# Side-chain changes in a minibinder for CGI121

The target is CGI121, a subunit of the EKC/KEOPS complex, from flowering plants (Mesangiospermae).

Target sequence: MQVAEQSKAKPRDLDLDEGYRVAPPPPAGRGDRTPPIAASGMKSFPVAGGRSVSLALYSNVSNSRELLDLMQSGKLEPEVAFLNASLVPDVFPGLAAAHKALLSKARESLTTRTLHSELVYNYSGSKHITESLKRCGISDDTTYILAARFDASDEEMKAVKKLISGTEIDLGELESRANQAQILKHYKIPPQELSISTLPDAIVCRIAARDAL

Starting binder: SDRYRLPPPEPVPGATGESADRLARMYIILQVLDLFIDYFPSLPDSDDVTGTMTVEAADATYTGTRTGREVVVEIAPPGEEPRYLRDFTLERQ

Backbone model:
């Protein structure tokens, strides 16, 4: 998305007099039993440009070293992003990182080699590529993984599942399994921010603002 | 005054209710911060520089205020007073 292409010099054709109003989003609540997923087949999410990202959550993963070796040697097929799921309190920060990667791809300005590595880089909210991939990606002993693939077919996600020695679990478990203390430390979120925002939104802001740092 | 009206984000197929609102806010925040990151470094870099940019979006008005190298972003939903969203410091490396 080329939002910034015309933002600096002058206002676009928009005018305050055209006036539209948007109700504030409802407060986030734990009492909502409905998954945040918008469509049937609740593992694929629409993102920018008519594209999609498929997310799948795995616990008790025992082969992260093998997955890392495949990734580092360029032999990970299908190509897939792996996030340390302890840093993921719900799907929306992951969708923000995915959206930002698609914008960079469209502008031919990826910082990393692929959309999938770019998603992980964006998720970190840090300009330090190697540290970002290490902290927000997986390490040799990671046991709790969120897998993400752009525009994935069902067959491709089945292939991803076969790569991972672990148990696929419901995405709804992200919230209860998230390591809030680790997230606050990683993103340097002051506790006072959580009184006026939610943890997922605080992460989205760090992902969005990285380039200003 | 520097003011910009951000077009509403395209509806996301299959997203409804709270999920649709959260996706729209996510996209708006990404675009708003992109606009501020482009705008505020273009202002003079001095201890006394001030600058303000306002972005009218579908969900709220977002206002960035720069003083020196510090930018404070506030959000004001319709009919509400502005409240803090985030700050950041511009770097020159």
């Amino acid at each position: 998305m080329q939002v910034a292409e015309q933002s600096k010099a002058k206002p676009r054709d928009l005018d305050l007099d055209e006036g539209y109003r948007v109700a504030p989003p409802p407060p986030a609540g734990r009492g909502d039993r409905t998954p945040p997923i918008a469509a049937s087949g609740m593992k694929s999410f629409p993102v920018a440009g008519g594209r999609s990202v498929s997310l799948a959550l795995y616990s008790n993963v025992s082969n992260s070293r093998e997955l890392l070796d495949l990734m580092q040697s360029g032999k990970l097929e299908p190509e897939v992003a792996f996030l340390n799921a302890s840093l993921v309190p719900d799907v929306f920060p992951g969708l923000a990182a995915a959206h930002k990667a698609l914008l960079s791809k469209a502008r031919e300005s990826l910082t990393t080699r692929t959309l999938h590595s770019e998603l992980v880089y964006n998720y970190s909210g840090s300009k330090h590529i190697t540290e970002s991939l290490k902290r927000c990606g997986i390490s040799d002993d990671t046991t709790y993984i969120l897998a993400a693939r752009f525009d994935a077919s069902d067959e491709e996600m089945k292939a991803v599942k076969k790569l991972i020695s672990g148990t696929e679990i419901d995405l709804g478990e992200l919230e209860s399994r998230a390591n809030q203390a680790q997230i606050l430390k990683h993103y340097k979120i002051p506790p006072q921010e959580l009184s006026i925002s939610t943890l997922p939104d605080a992460i989205v802001c760090r992902i969005a603002a990285r380039d200003a740092l | 005054s520097d003011r910009y009206r951000l077009p509403p984000p395209e509806p996301v197929p299959g997203a409804t209710g709270e999920s649709a609102d959260r996706l729209a806010r996510m996209y708006i925040i990404l675009q708003v911060l992109d606009l501020f990151i482009d705008y505020f470094p273009s202002l003079p870099d001095s201890d006394d520089v001030t600058g303000t940019m306002t972005v009218e979006a579908a969900d709220a008005t977002y206002t960035g205020t720069r003083t020196g190298r510090e930018v404070v972003v506030e959000i004001a939903p319709p009919g509400e007073e502005p409240r803090y969203l985030r700050d950041f410091t511009l770097e020159r490396q």

Nothing here is measured in a lab: every structure and every effect comes from computational prediction.

## 1. Leu33 to Phe

Leu33, on the binder's first helix, rests against target Ala208. Changing it to Phe is predicted to boost binding greatly, and this design becomes the running best.

The ring spans target Cys205, Ala208 and Ala209, whose small side chains probably leave room that Leu cannot fill. The binder also shifts, bringing its Ile29 against target Asp201 and its Arg25 into a salt bridge with the same residue, so part of the gain may be indirect.

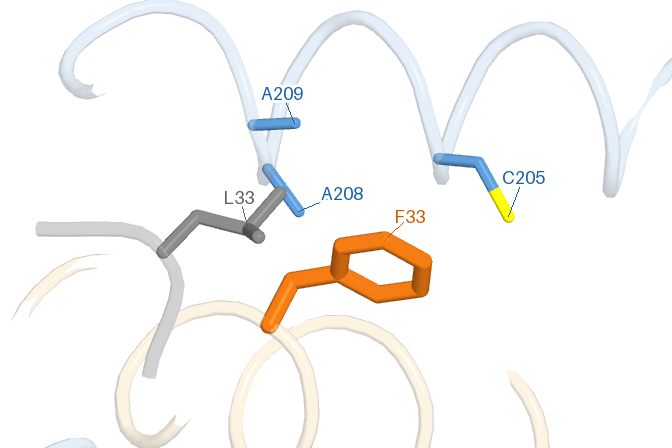
Leu33 to Phe, with the old side chain in gray, the new one in orange, and target Cys205, Ala208 and Ala209 in blue. In every panel, a dashed line is a polar contact in that particular model; the text counts only contacts that most of the models share.

## 2. Glu91 to Arg

Glu91, in a binder loop, forms a salt bridge with target Lys127, shares a backbone hydrogen bond with Ala212 and touches Leu213. Reversing its charge with Arg is predicted to be harmless but no help, so the running best stands.

Arg keeps the Leu213 contact, loses both polar links and puts a positive charge near Lys127. That this costs so little suggests those links contribute little.

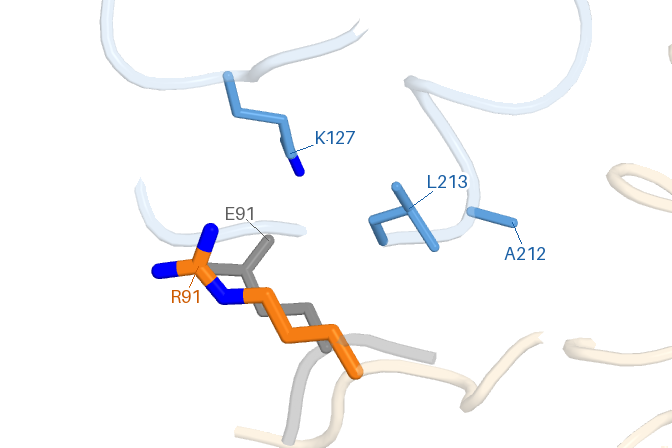
Glu91 to Arg, beside target Lys127, Ala212 and Leu213.

## 3. Ile37 to Val

The binder's Ile37, on the first helix, touches target Ala209 and Ala212. Trimming it to Val leaves predicted binding about the same, and Ile stays.

Val meets target Asp211 and Ala212 as the binder shifts. Either branched, nonpolar side chain seems adequate here.

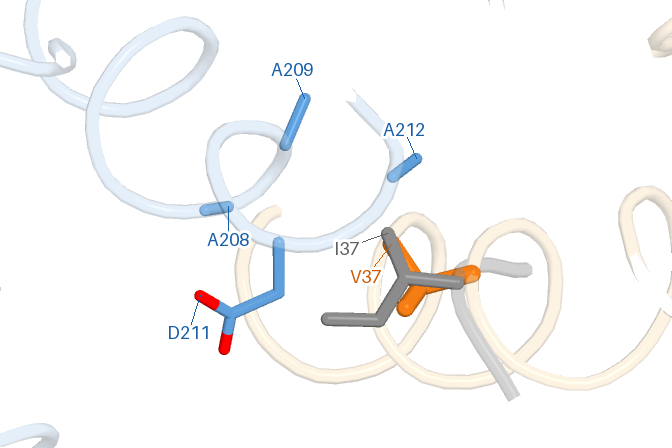
Binder Ile37 to Val, with target Ala208, Ala209, Asp211 and Ala212.

## 4. Leu85 to Gln

Leu85, on the binder's fifth strand, only grazes target Glu193, Ile196 and Ser197. With Gln in its place the design is predicted to bind worse, and it is set aside.

Gln still brushes Glu193 and Ile196, so local contacts hardly explain the loss. Elsewhere, binder Ile29 loses target Asp201 and binder Leu30 loses target Val204, although other contacts form. The nonpolar Leu may help position the binder's helix.

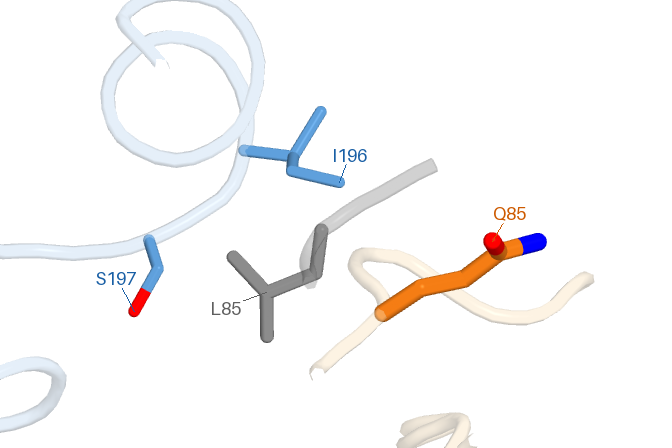
Leu85 to Gln, near target Ile196 and Ser197.

## 5. Leu23 to Asp

Leu23, on the binder's first helix, lies against target Phe92. Changing it to Asp is predicted to diminish binding sharply, so the running best keeps Leu.

The resulting complex is too uncertain for its contacts to be read. A likely cause of the loss is that a charged carboxylate beside Phe92 would give up its surrounding water with no polar partner in return.

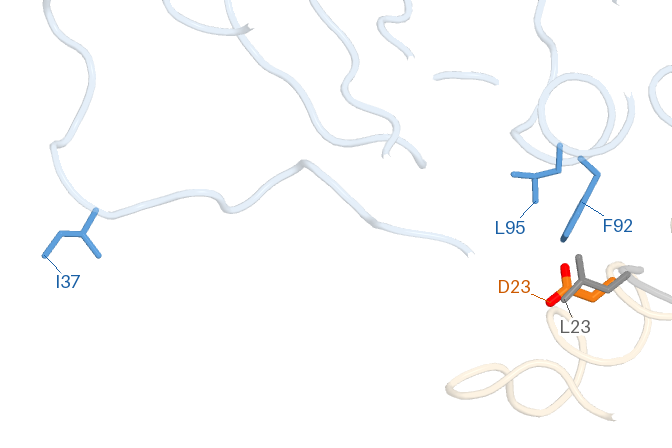
Leu23 to Asp, with target Ile37, Phe92 and Leu95.

## 6. Arg86 to Tyr

Arg86, on the binder's fifth strand, touches target Cys205, hydrogen-bonds to its backbone and lies against the similarly charged Arg206. A change to Tyr is predicted to bind about equally well and is not kept.

Tyr covers target Cys205, Arg206 and Ala209. Relief from charge repulsion may be offset by the missing hydrogen bond and by helix contacts lost as the binder moves.

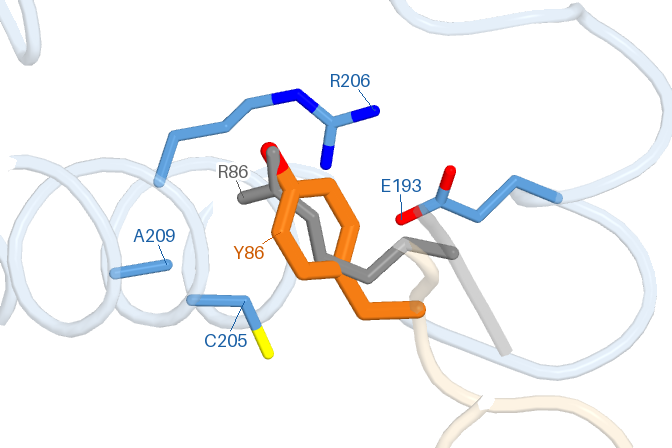
Arg86 to Tyr, among target Glu193, Cys205, Arg206 and Ala209.

## 7. Arg86 to Thr

The same Arg86, lying against target Cys205 and Arg206, now becomes the much shorter Thr. The predicted effect is neutral, and the running best is unchanged.

Thr hydrogen-bonds to target Glu193 and Arg206 and still touches Cys205. With three such different side chains faring alike, this position appears permissive.

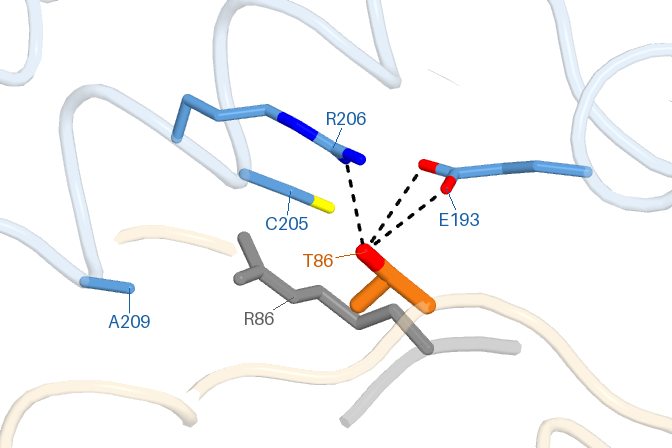
Arg86 to Thr, among target Glu193, Cys205, Arg206 and Ala209.

## 8. Asp34 to Leu

Asp34, on the binder's first helix, forms a salt bridge with target Arg21. Replacing it with Leu makes no appreciable difference to predicted binding, so Asp remains.

Leu touches target Ala208 instead, while binder Met26 and Leu30 lose target Val204. The new nonpolar contact may simply balance what is given up.

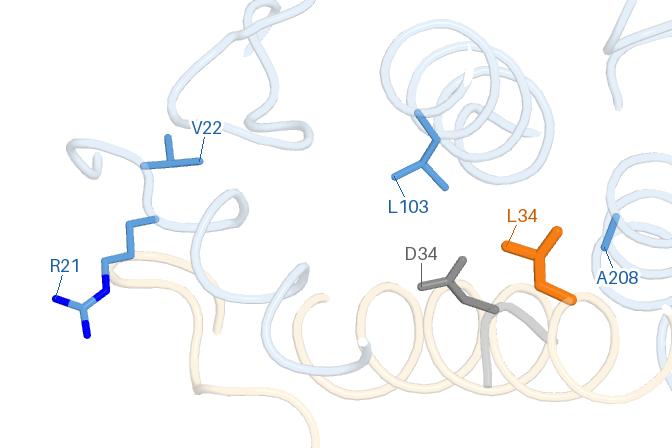
Asp34 to Leu, with target Arg21, Val22, Leu103 and Ala208.

## 9. Tyr27 to Phe

Tyr27, on the binder's first helix, contacts target Pro25 and His99. Changing it to Phe removes the hydroxyl and is predicted to be harmless, without displacing the running best.

Phe loses Pro25 but stays against His99, which suggests that the ring is sufficient in this design.

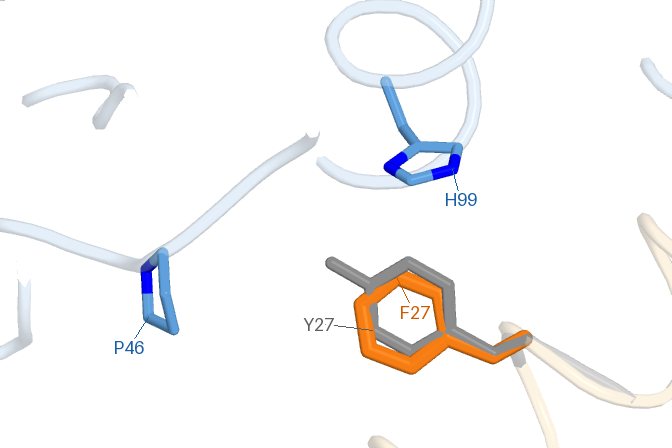
Tyr27 to Phe near target Pro46 and His99, with the old binder overlaid on the new pose.

## 10. Tyr4 to Leu

Tyr4, on the binder's first strand, touches target Leu16. With Leu at position 4, predicted binding holds level, and the change is dropped.

The new side chain meets target Arg12 instead. Such an easy exchange of partners suggests that this contact with the target's N-terminal stretch matters little.

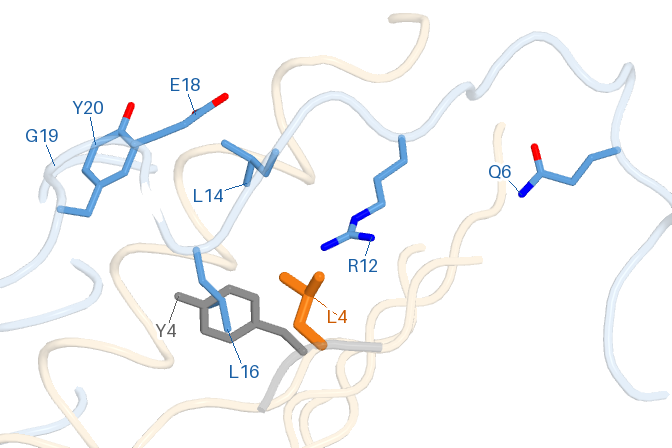
Tyr4 to Leu, with target residues including Arg12, Leu14 and Leu16.

## 11. Ser19 to Phe

Ser19, on the binder's first helix, touches only the target's Ile37. Changing it to Phe is predicted to boost binding, and the running best now carries both Phe19 and Phe33.

The ring reaches target Ile37, Phe45, Pro46, Phe92 and Leu95, probably burying a hydrophobic patch that the small, polar Ser leaves uncovered. The binder also resettles, and its Tyr27 gains a hydrogen bond to the backbone of target Ala48, which may contribute.

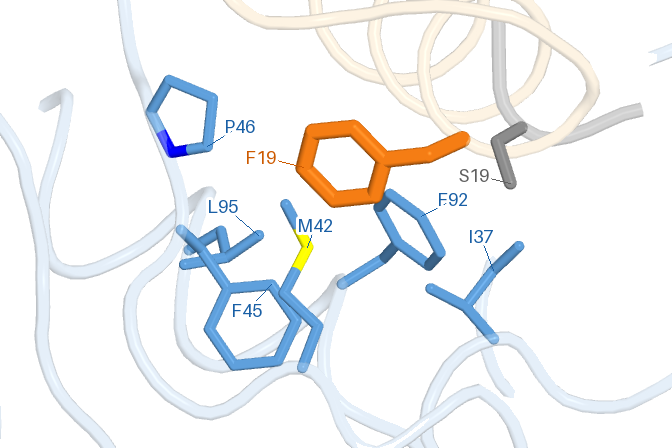
Ser19 to Phe among target Ile37, Met42, Phe45, Pro46, Phe92 and Leu95, with the old binder overlaid on the new pose.

## 12. Gly51 to Ala

Gly51, on the binder's second strand, has no consistent contact with the target. Ala here is predicted to be neither helpful nor harmful and is not carried forward.

Ala finds no steady partner either, presumably because the position is too far from the interface.

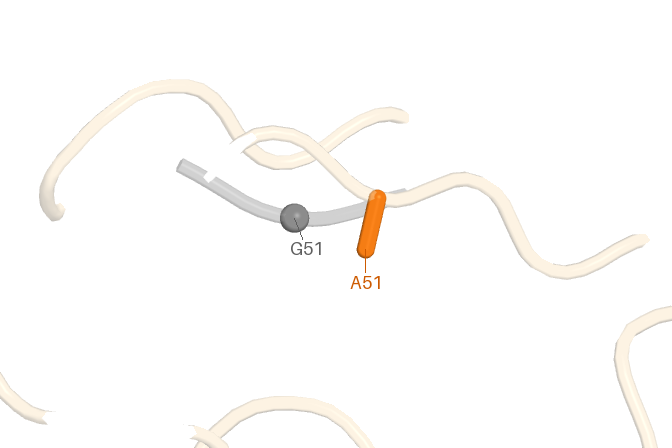
Gly51 to Ala, with no target residue close enough to draw.

## 13. Asp21 to Ile

Asp21 sits on the binder's first helix without a lasting target contact. The design with Ile is predicted to bind much as before, so the running best stands.

Ile likewise fails to engage the target. Added hydrophobicity seems to offer nothing without a surface to cover.

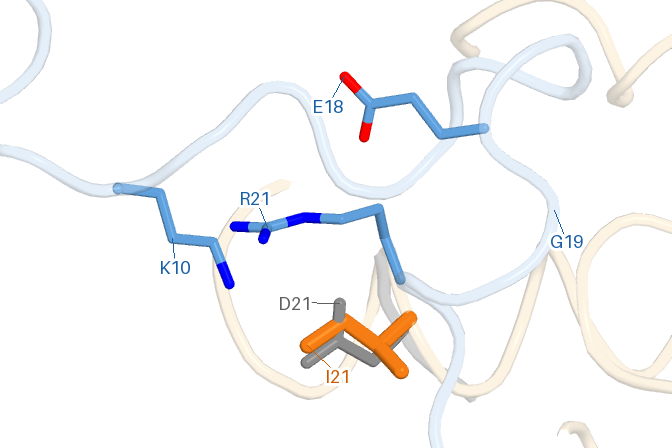
Binder Asp21 to Ile, with target Lys10, Glu18, Gly19 and Arg21.

## 14. Ile75 to Val

Ile75, on the binder's fourth strand, rests on target Pro25. Shortening it to Val has essentially no predicted effect, and Ile is retained.

In the shifted complex Val touches target Ile196, so one nonpolar contact apparently substitutes for another.

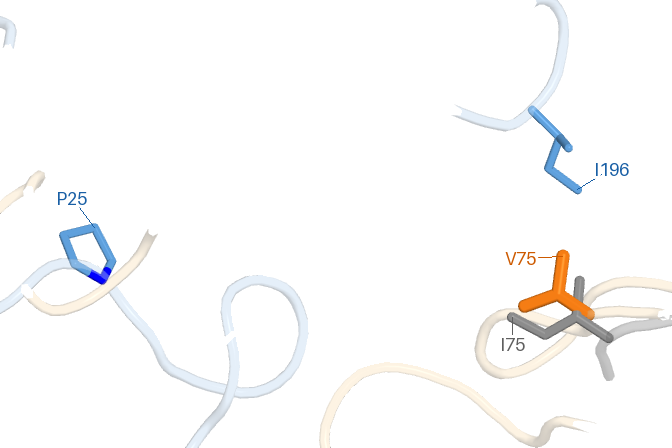
Ile75 to Val, with target Pro25 and Ile196.

## 15. Phe19 to Tyr

The binder's Phe19 sits among target Ile37, Phe45, Pro46, Phe92 and Leu95. Changing it to Tyr is predicted to be harmless but no better, and Phe stays.

Tyr keeps all those contacts, adds target Met42 and hydrogen-bonds to the backbone of Pro46. The ring likely supplies the benefit, while the new bond may only repay the cost of taking the hydroxyl out of water.

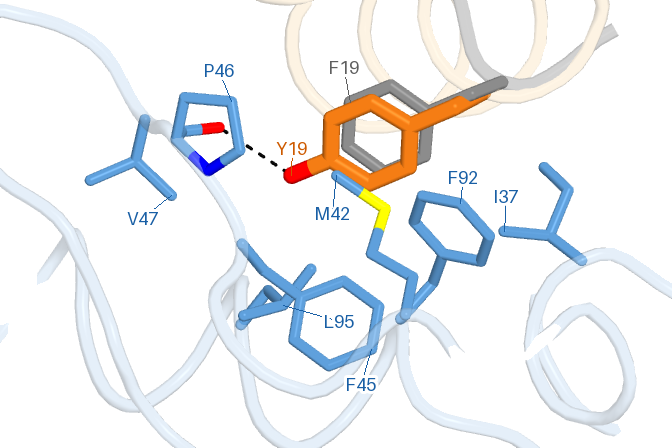
Phe19 to Tyr, with target residues including Met42, Phe45, Pro46 and Phe92.

## 16. Glu18 to Tyr

The binder's Glu18, on the first helix, lightly brushes target Pro35 and Ile37. Tyr in its place leaves predicted binding about level and is not adopted.

The ring lies against target Leu14, Pro36 and Ile37. These added contacts do not explain the flat result, though they may be too peripheral to matter.

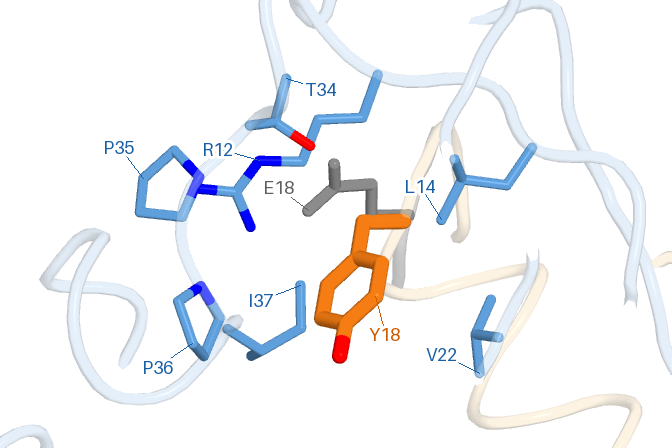
Binder Glu18 to Tyr, with target residues including Leu14, Pro35, Pro36 and Ile37.

## 17. Glu18 to Leu

The same Glu18, skimming target Pro35 and Ile37, now becomes Leu. This design is predicted to bind about as well as the running best, which stays in place.

Leu touches target Tyr20. Charged, aromatic and aliphatic residues find different neighbors yet fare alike, suggesting that this position has no well-defined pocket.

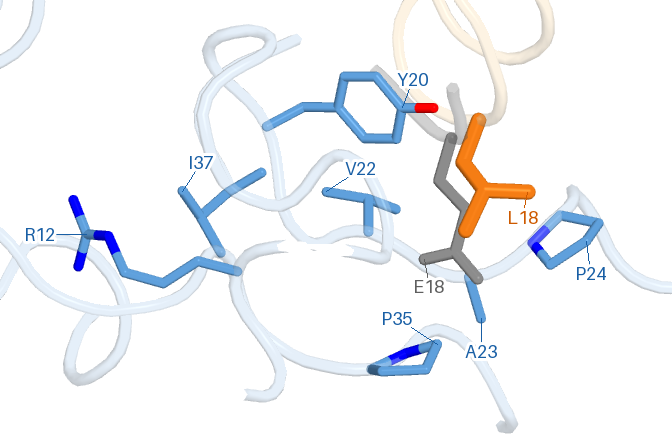
Binder Glu18 to Leu, with target residues including Tyr20, Pro35 and Ile37.

## The best design and what the target wants

The best design overall combines Leu33 to Phe with Ser19 to Phe. It is predicted to bind far better than the start, and its interface is modelled with confidence.

Final binder: SDRYRLPPPEPVPGATGEFADRLARMYIILQVFDLFIDYFPSLPDSDDVTGTMTVEAADATYTGTRTGREVVVEIAPPGEEPRYLRDFTLERQ

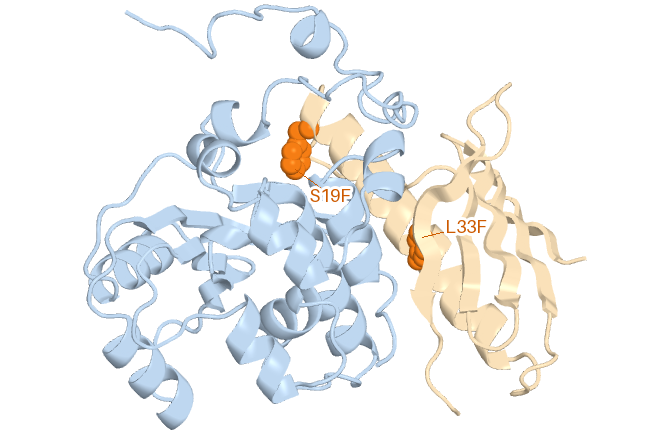
The final complex, with the target in pale blue, the binder in pale orange and the changed side chains as orange spheres.

The predictions favor a binder helix with a hydrophobic face and two aromatic anchors. Position 19 suits Phe or Tyr, covering the target patch around Phe45, Pro46, Phe92 and Leu95. Position 33 does much better with Phe than Leu, over the target's small Cys205 and Ala208.

Between the anchors, binder Leu23 meets target Phe92, while binder Met26 and Leu30 lie across target Ala96 and Val204. Binder Arg22 and Arg25 add salt bridges to target Asp90 and Asp201, respectively. Of these binder residues only Leu23 is varied, so the roles of the others rest on modelled contacts alone.

The predictions disfavor Asp at position 23 most strongly, and also Gln at position 85, so Leu is the safer choice at both. Binder positions 4, 18, 21, 34, 86 and 91 tolerate the alternatives tried without gaining from them. Extra bulk is predicted to help where it covers nonpolar target surface along the main helix face, and a new contact or hydrogen bond is not in itself a sign of improvement.